Side-chain swaps in a minibinder directed at a Hyphomicrobiales recombinase family protein

The site posed a problem of mixed chemistry: aliphatic side chains, which favor burial, lay among charged and polar groups, which are costly to strip of water without a partner. It spanned helices, a loop and a short strand of a recombinase family protein from Hyphomicrobiales, and the binder was an 88-residue miniprotein. All structures and effects were computed, by comparing predicted interfaces, and none was measured.

Target sequence: MACVGYARISAIGQSLEVQRDRLQREGIDKLFEEKRSGVDANRPALKQCLDYLREGDMLMVSRIDRLARSAEDLLRIVRELEAKQATLKVPDQFIDTRDAAGKAFL

Starting binder: SREELIKEYEKMGKAIVELTELFYERYGIPMAKFFYQLMRLHGFSEEDIEEMKEELKGLSEKEFMKKAKKVAKKFVNKKLKKELKKLQ

Folding the sequences together gives this model.
Amino acid sequence: MACVGYARISAIGQSLEVQRDRLQREGIDKLFEEKRSGVDANRPALKQCLDYLREGDMLMVSRIDRLARSAEDLLRIVRELEAKQATLKVPDQFIDTRDAAGKAFL
Amino acid sequence: SREELIKEYEKMGKAIVELTELFYERYGIPMAKFFYQLMRLHGFSEEDIEEMKEELKGLSEKEFMKKAKKVAKKFVNKKLKKELKKLQ
């Protein structure tokens, strides 16, 4: 299992360095970063990140708005993660999809 | 255009609800925890969030999901109306 970080400058301006430091404190194994702020749907580092993920790997972002600009966008990404049997963790927003207890605990 | 904006806001509401349900059913993430984060993603104010919370507090997950559909539509339409006025 690898813990793979993804970082992107938002239009609000939080630096990549702040995001990188936050993700590294979680102990990520690899980091993908977008090089430009204001990136449209053609986010090449995100595409590379999703292609890198294997079954059992975890994608980590510091906040949801670094990963997705809308619920629709997030839904598409989550479905791609599910298709790969990969998980999502957003530590600052207390989201961790690894805790999938529902199927085993009726 | 006005029609594109209306369609976009309809998609927003549906996606928020679908994700909220998915994360609860698939990953056990409480609906109230995730629903408001999705609303914040779309720029709803903390004042709006507190209004939503007053409508949704004290509900079971099943009751939350039923009412969240109505609440999402209500607040998404409210935001849409504000955006449409800016086009005039």
């Amino acid at each position: 299992m690898a813990c793979v970080g993804y970082a992107r400058i938002s239009a609000i301006g939080q630096s990549l360095e702040v995001q990188r430091d936050r993700l590294q404190r979680e102990g990520i194994d690899k980091l993908f970063e977008e090089k430009r702020s204001g990136v449209d749907a053609n986010r090449p580092a995100l595409k590379q990140c999703l292609d890198y993920l294997r079954e059992g790997d975890m994608l980590m972002v510091s906040r949801i708005d670094r990963l997705a600009r809308s619920a629709e966008d997030l839904l598409r990404i989550v479905r791609e993660l599910e298709a790969k049997q990969a998980t999502l963790k957003v530590p600052d927003q207390f989201i961790d999809t690894r805790d999938a207890a529902g199927k085993a605990f009726l | 255009s006005r029609e594109e904006l209306i369609k976009e806001y309809e998609k927003m509401g549906k996606a928020i609800v679908e994700l909220t349900e998915l994360f609860y059913e698939r990953y056990g993430i409480p609906m109230a925890k995730f629903f408001y984060q999705l609303m914040r993603l779309h720029g709803f104010s903390e004042e709006d969030i507190e209004e939503m919370k007053e409508e949704l507090k004290g509900l079971s997950e099943k009751e939350f999901m039923k009412k969240a559909k109505k609440v999402a539509k209500k607040f998404v339409n409210k935001k849409l109306k504000k955006e449409l006025k800016k086009l005039q």

Every swap was made in the binder, on the incumbent (the best design so far), against which it was then judged.

Design 1. With p.Leu41Ala, in helix 2, predicted binding was greatly reduced. Leucine had rested against target Ile64, Asp65, Arg69 and Ser70, whereas the alanine variant could not be placed reliably. A methyl group was probably too small to fill this space.

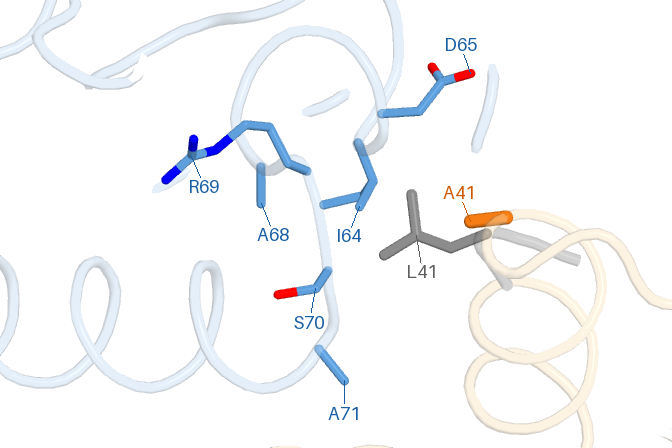
The p.Leu41Ala swap near target Ile64, Asp65, Arg69 and Ser70, with the old side chain gray, the new one orange and target residues blue. These views use one predicted model apiece and draw its polar contacts as dashes; only those that persist from model to model count as bonds in the text.

Design 2. Together, p.Glu18Trp, p.Ile29Phe and p.Phe34Asp came out far behind in the prediction. Glu18, in helix 1, had lain against target Leu75 and paired with Arg79. Loop residue Ile29 had contacted target Ile95, and Phe34, in helix 2, both Ile64 and Ile95. No dependable pose remained; the lost salt bridge, added bulk or charge among isoleucines could each have contributed.

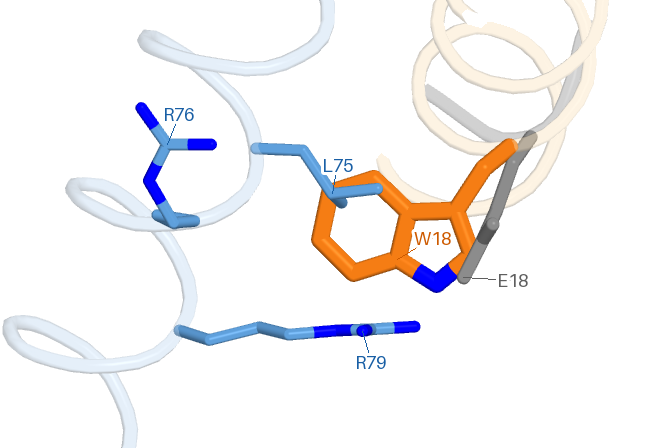
The p.Glu18Trp swap near target Leu75, Arg76 and Arg79, with the variant laid onto the earlier design's pose.

Design 3. The helix 2 pair p.Phe34Tyr and p.Leu38Ala was predicted to be severely damaging. Phe34 had covered target Ile64 and Ile95, while Leu38 only grazed target Leu74. The binding mode became uncertain, perhaps through burial of a hydroxyl or loss of nonpolar volume.

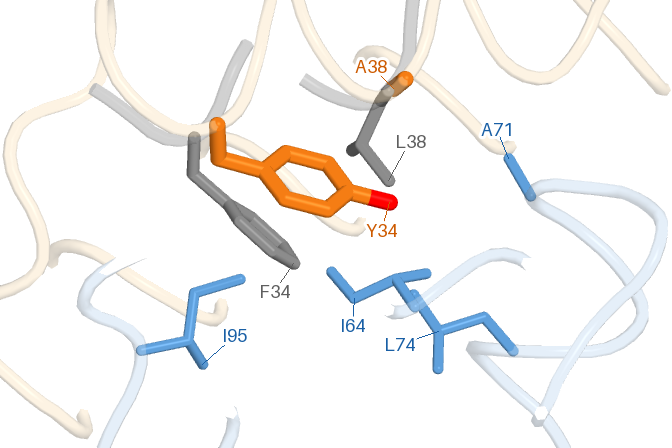
The p.Phe34Tyr and p.Leu38Ala swaps with target Ile64, Ala71, Leu74 and Ile95.

Design 4. The modelled interface deteriorated sharply with p.Leu38Glu alone. Although leucine had scarcely reached target Leu74, glutamate left the complex without a credible arrangement. A carboxylate presumably suited these nonpolar surroundings poorly, or disturbed the binder's own packing.

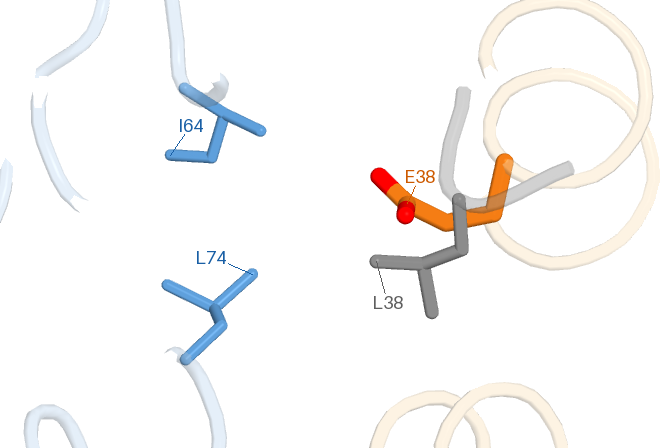
The p.Leu38Glu swap beside target Ile64 and Leu74.

Design 5. Combining p.Phe23Gln and p.Leu41Lys greatly reduced predicted binding. Phe23, in helix 1, had lain on target Val78, and Leu41 against target Ile64 and its neighbors. Both hydrophobic residues became polar and no reliable pose emerged, so their effects could not be separated.

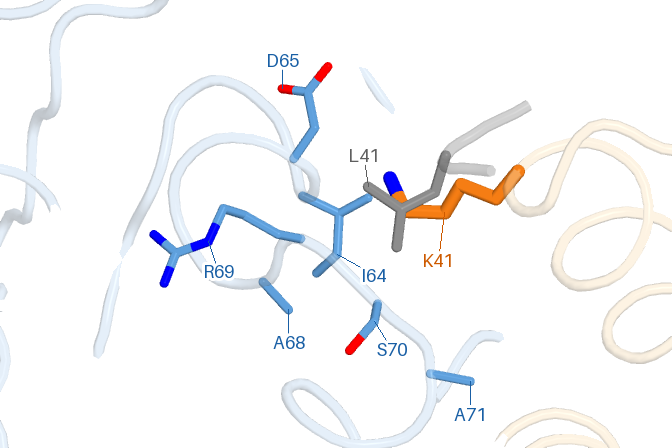
The p.Leu41Lys swap with target Ile64, Asp65 and the Ala68 to Ala71 segment.

Design 6. The swap p.Leu38Val was predicted to be tolerated. Valine met target Ala71 in place of leucine's marginal contact with Leu74, and binder Tyr27 gained target Val78. Set beside the glutamate result, this suggested that nonpolar character mattered more than length here. The starting design remained the incumbent.

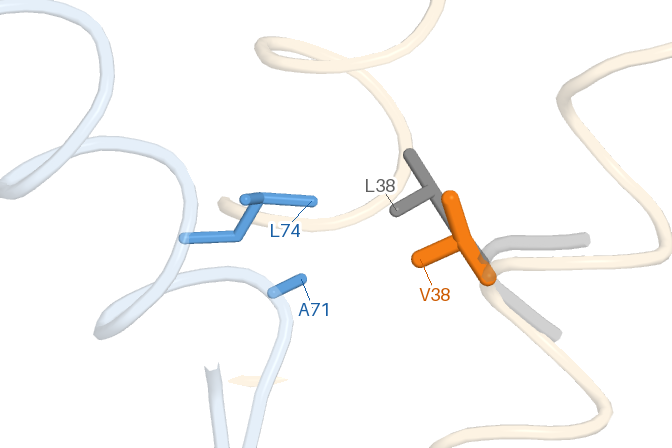
The p.Leu38Val swap beside target Ala71 and Leu74.

Design 7. With p.Leu22Tyr, p.Lys33His and p.Phe34Ile, the modelled interface improved. In helix 1, Tyr22 settled onto target Val78, which leucine had hardly reached. In helix 2, His33 hydrogen-bonded to the backbone of target Gln93 and Phe94, where lysine had engaged only Phe94. Ile34 kept target Ile95 but gave up Ile64. Fuller packing or the added backbone bond may have helped, but no swap was isolated. All three were carried forward.

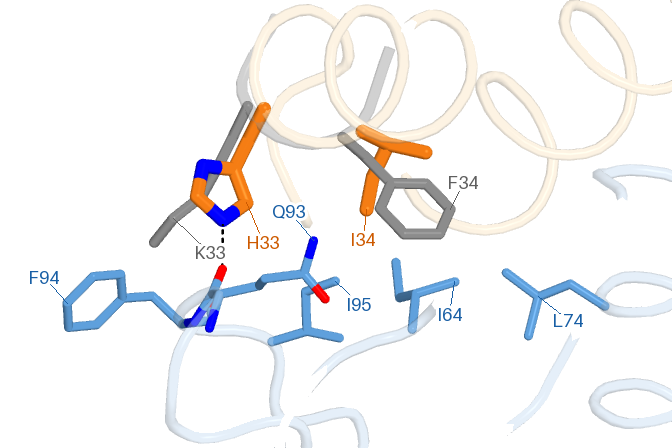
The p.Lys33His and p.Phe34Ile swaps with target Ile64, Leu74, Gln93, Phe94 and Ile95.

Design 8. Three helix 1 swaps, p.Lys11Phe, p.Leu19Phe and p.Glu25Ile, came out far behind in the prediction. Phe11 leaned on target Glu72, which lysine had only brushed, and position 25 still lacked a steady contact. Phe19 kept target Leu74 and Leu75 but exchanged Ala71 for Val78. Binder Phe23 and Ile34 both lost target Ile95, possibly because the ring at 19 displaced the helices, although the other swaps could also have been responsible.

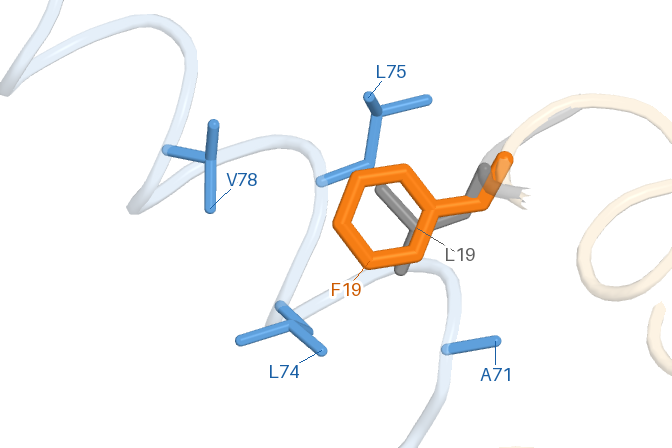
The p.Leu19Phe swap among target Ala71, Leu74, Leu75 and Val78.

Design 9. Predicted binding was reduced by p.His33Met. Methionine lay against target Phe94 but could not replace histidine's hydrogen bonds to the Gln93 and Phe94 backbone. This exposed stretch of main chain appeared to prefer a polar partner.

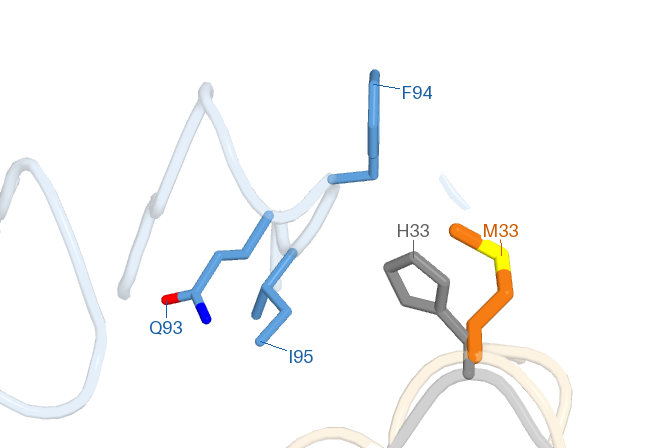
The p.His33Met swap beside target Gln93, Phe94 and Ile95.

Design 10. The swap p.Leu19Val was predicted to be advantageous. Valine retained target Ala71 and Leu75 and released Leu74, which binder Phe23 took up while leaving Ile95. Binder Tyr22 moved from target Val78 to Leu75 and hydrogen-bonded to Glu82. The smaller side chain may have let its aromatic neighbors seat better. This design became the incumbent.

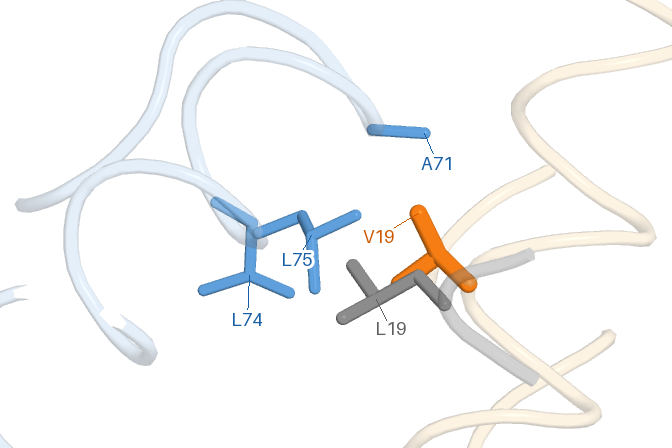
The p.Leu19Val swap with target Ala71, Leu74 and Leu75.

Design 11. Predicted binding was essentially unchanged by p.Lys11Val with p.His33Gln. Valine gave up the salt bridge that Lys11 made to target Glu72 in this incumbent, while binder Tyr22 gained a hydrogen bond to target Arg79. Gln33 only skimmed target Gln93 and Phe94, as His33 by then did, so little was apparently lost there. Neither swap was kept.

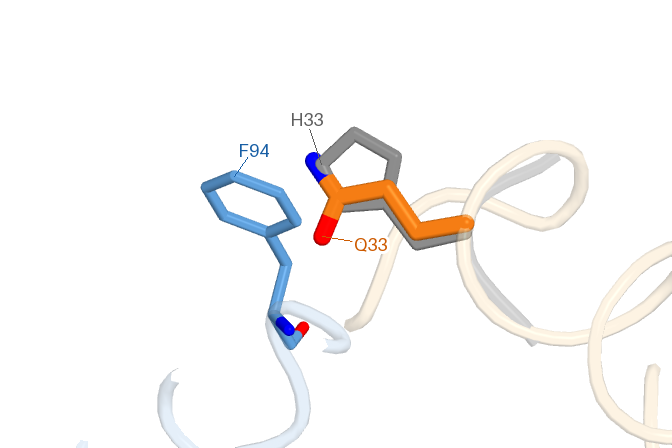
The p.His33Gln swap beside target Phe94.

Design 12. The helix 1 swap p.Arg26Lys came out about level in the prediction and was not retained. Arginine had formed a salt bridge with target Glu82, whereas lysine only approached Glu82 and Ala100. That ion pair seemed dispensable, at least with the positive charge preserved.

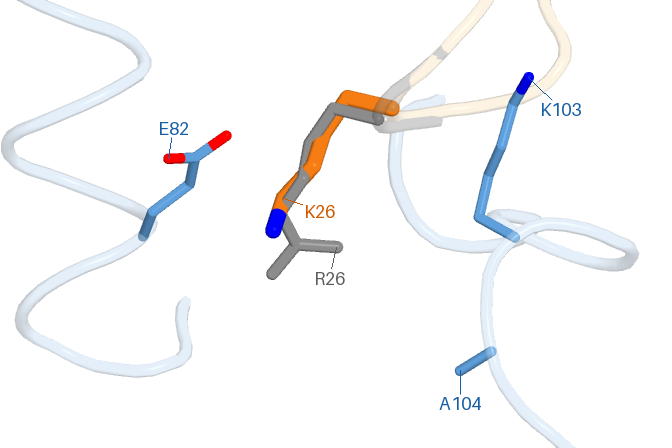
The p.Arg26Lys swap near target Glu82, Lys103 and Ala104.

Design 13. The modelled interface deteriorated with p.Ile16Tyr and p.Gln37Asn. Position 16, in helix 1, remained at the fringe of target Ala71. In helix 2, Asn37 preserved glutamine's hydrogen bond to target Gln93 and added contact with Ile64, which binder Leu41 lost. These small changes did not clearly explain the decline.

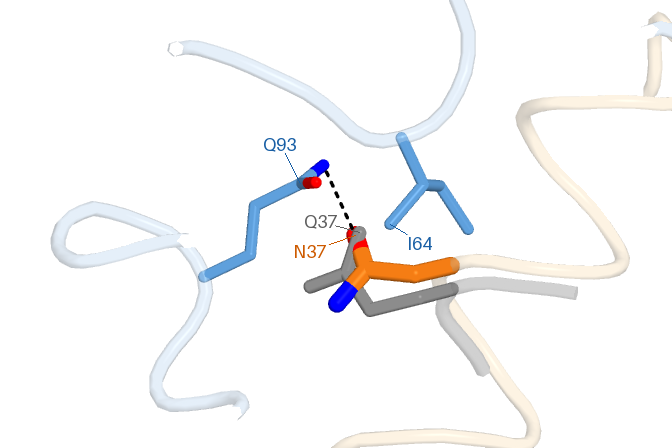
The p.Gln37Asn swap with target Ile64 and Gln93.

Design 14. With p.Leu41Phe, predicted binding was about the same. The ring covered target Ile64, Asp65, Ala68, Arg69 and Ser70, as leucine had, suggesting room for a larger hydrophobe. Elsewhere, binder Glu18 regained its salt bridge to target Arg79, while binder Tyr22 lost its bond to target Glu82. Leucine was retained.

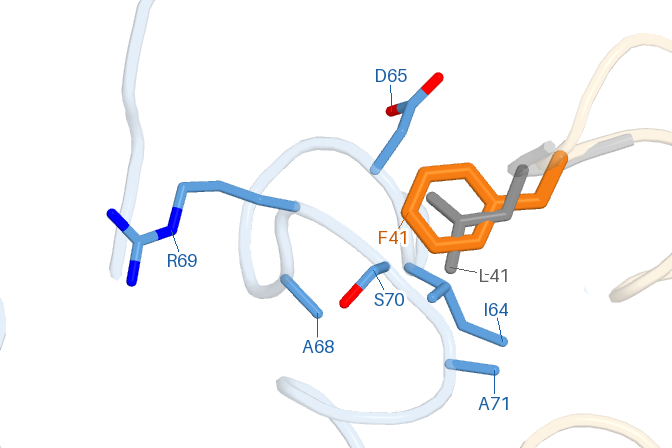
The p.Leu41Phe swap against target Ile64, Asp65 and Ala68 to Ala71.

Design 15. On its own, p.Leu41Lys was predicted to be severely damaging. Lysine kept much of leucine's packing, formed a salt bridge with target Asp65 and hydrogen-bonded to the Ala68 backbone, while binder Ile29 and Leu38 lost their holds on target Ile95 and Ala71. The new polar bonds apparently could not compensate for replacing a bulky hydrophobe with a charge.

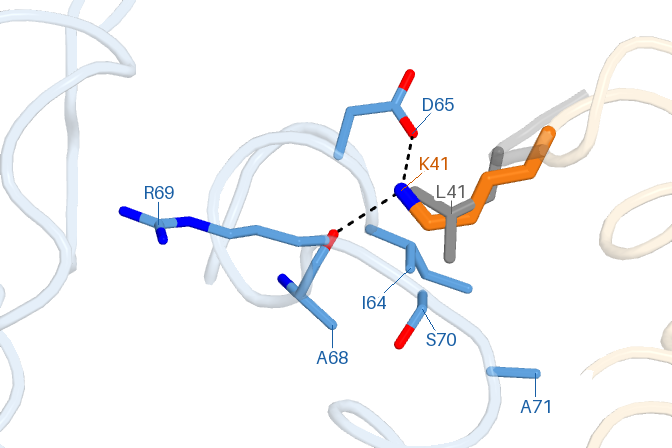
The p.Leu41Lys swap against target Ile64, Asp65 and Ala68 to Ala71.

Design 16. The pair p.Ala15Asp and p.Ile29Val came out ahead in the prediction. In helix 1, alanine's contact with target Glu72 gave way to a close approach of like charges, which did not explain a gain. Val29 kept isoleucine's contact with target Ile95. Binder Phe23 regained Ile95 and His33 again bonded to the target Phe94 backbone, although Leu41 lost target Ile64. Closer seating on the strand was plausible, but neither swap could be credited alone. Both were carried forward.

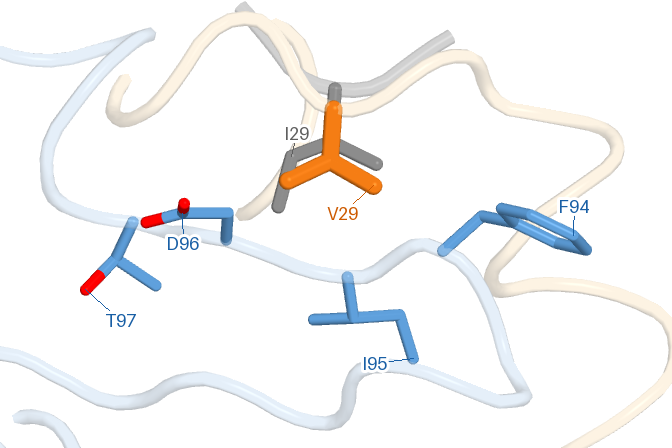
The p.Ile29Val swap beside target Phe94, Ile95, Asp96 and Thr97.

Design 17. Predicted binding was greatly reduced by p.Leu38Asp with p.His42Phe, both in helix 2. Leu38 had contacted target Ala71, and His42 had rested on target Ser70 while hydrogen-bonding to the Ala71 backbone. No trustworthy pose was obtained. The acid at 38 echoed design 4, but losing histidine's bond may also have mattered.

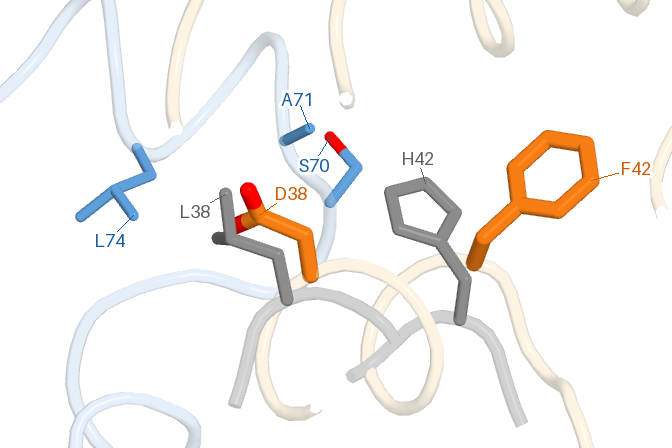
The p.Leu38Asp and p.His42Phe swaps with target Ser70, Ala71 and Leu74.

Design 16 was the best overall and came out far ahead of the start in the prediction, with a confidently modelled interface. It carried p.Ala15Asp, p.Leu19Val, p.Leu22Tyr, p.Ile29Val, p.Lys33His and p.Phe34Ile.

Final binder: SREELIKEYEKMGKDIVEVTEYFYERYGVPMAHIFYQLMRLHGFSEEDIEEMKEELKGLSEKEFMKKAKKVAKKFVNKKLKKELKKLQ

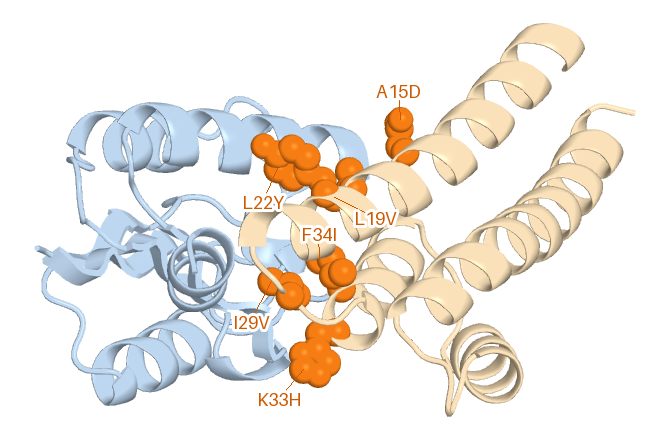
The final complex, with the target pale blue, the binder pale orange and side chains differing from the start as orange spheres.

The predictions favored a nonpolar center over target Ala71, Leu74, Leu75, Val78 and Ile95, supplied by compact valines at binder positions 19 and 29, aromatics at 22, 23 and 27, and leucine or valine at 38. Binder position 41 needed a sizeable hydrophobe, leucine or phenylalanine, against target Asp65 and the Ala68 to Ser70 loop. Around this center, the preferred design placed hydrogen-bonding side chains: His33 and His42 at the target backbone of Phe94 and Ala71, Gln37 at target Gln93, and Tyr22 and Tyr27 at target Glu82. The salt bridges from binder positions 11 and 26 appeared less important. The predictions argued against an acid at 38, methionine at 33, and alanine or lysine at 41, even where lysine found a salt bridge.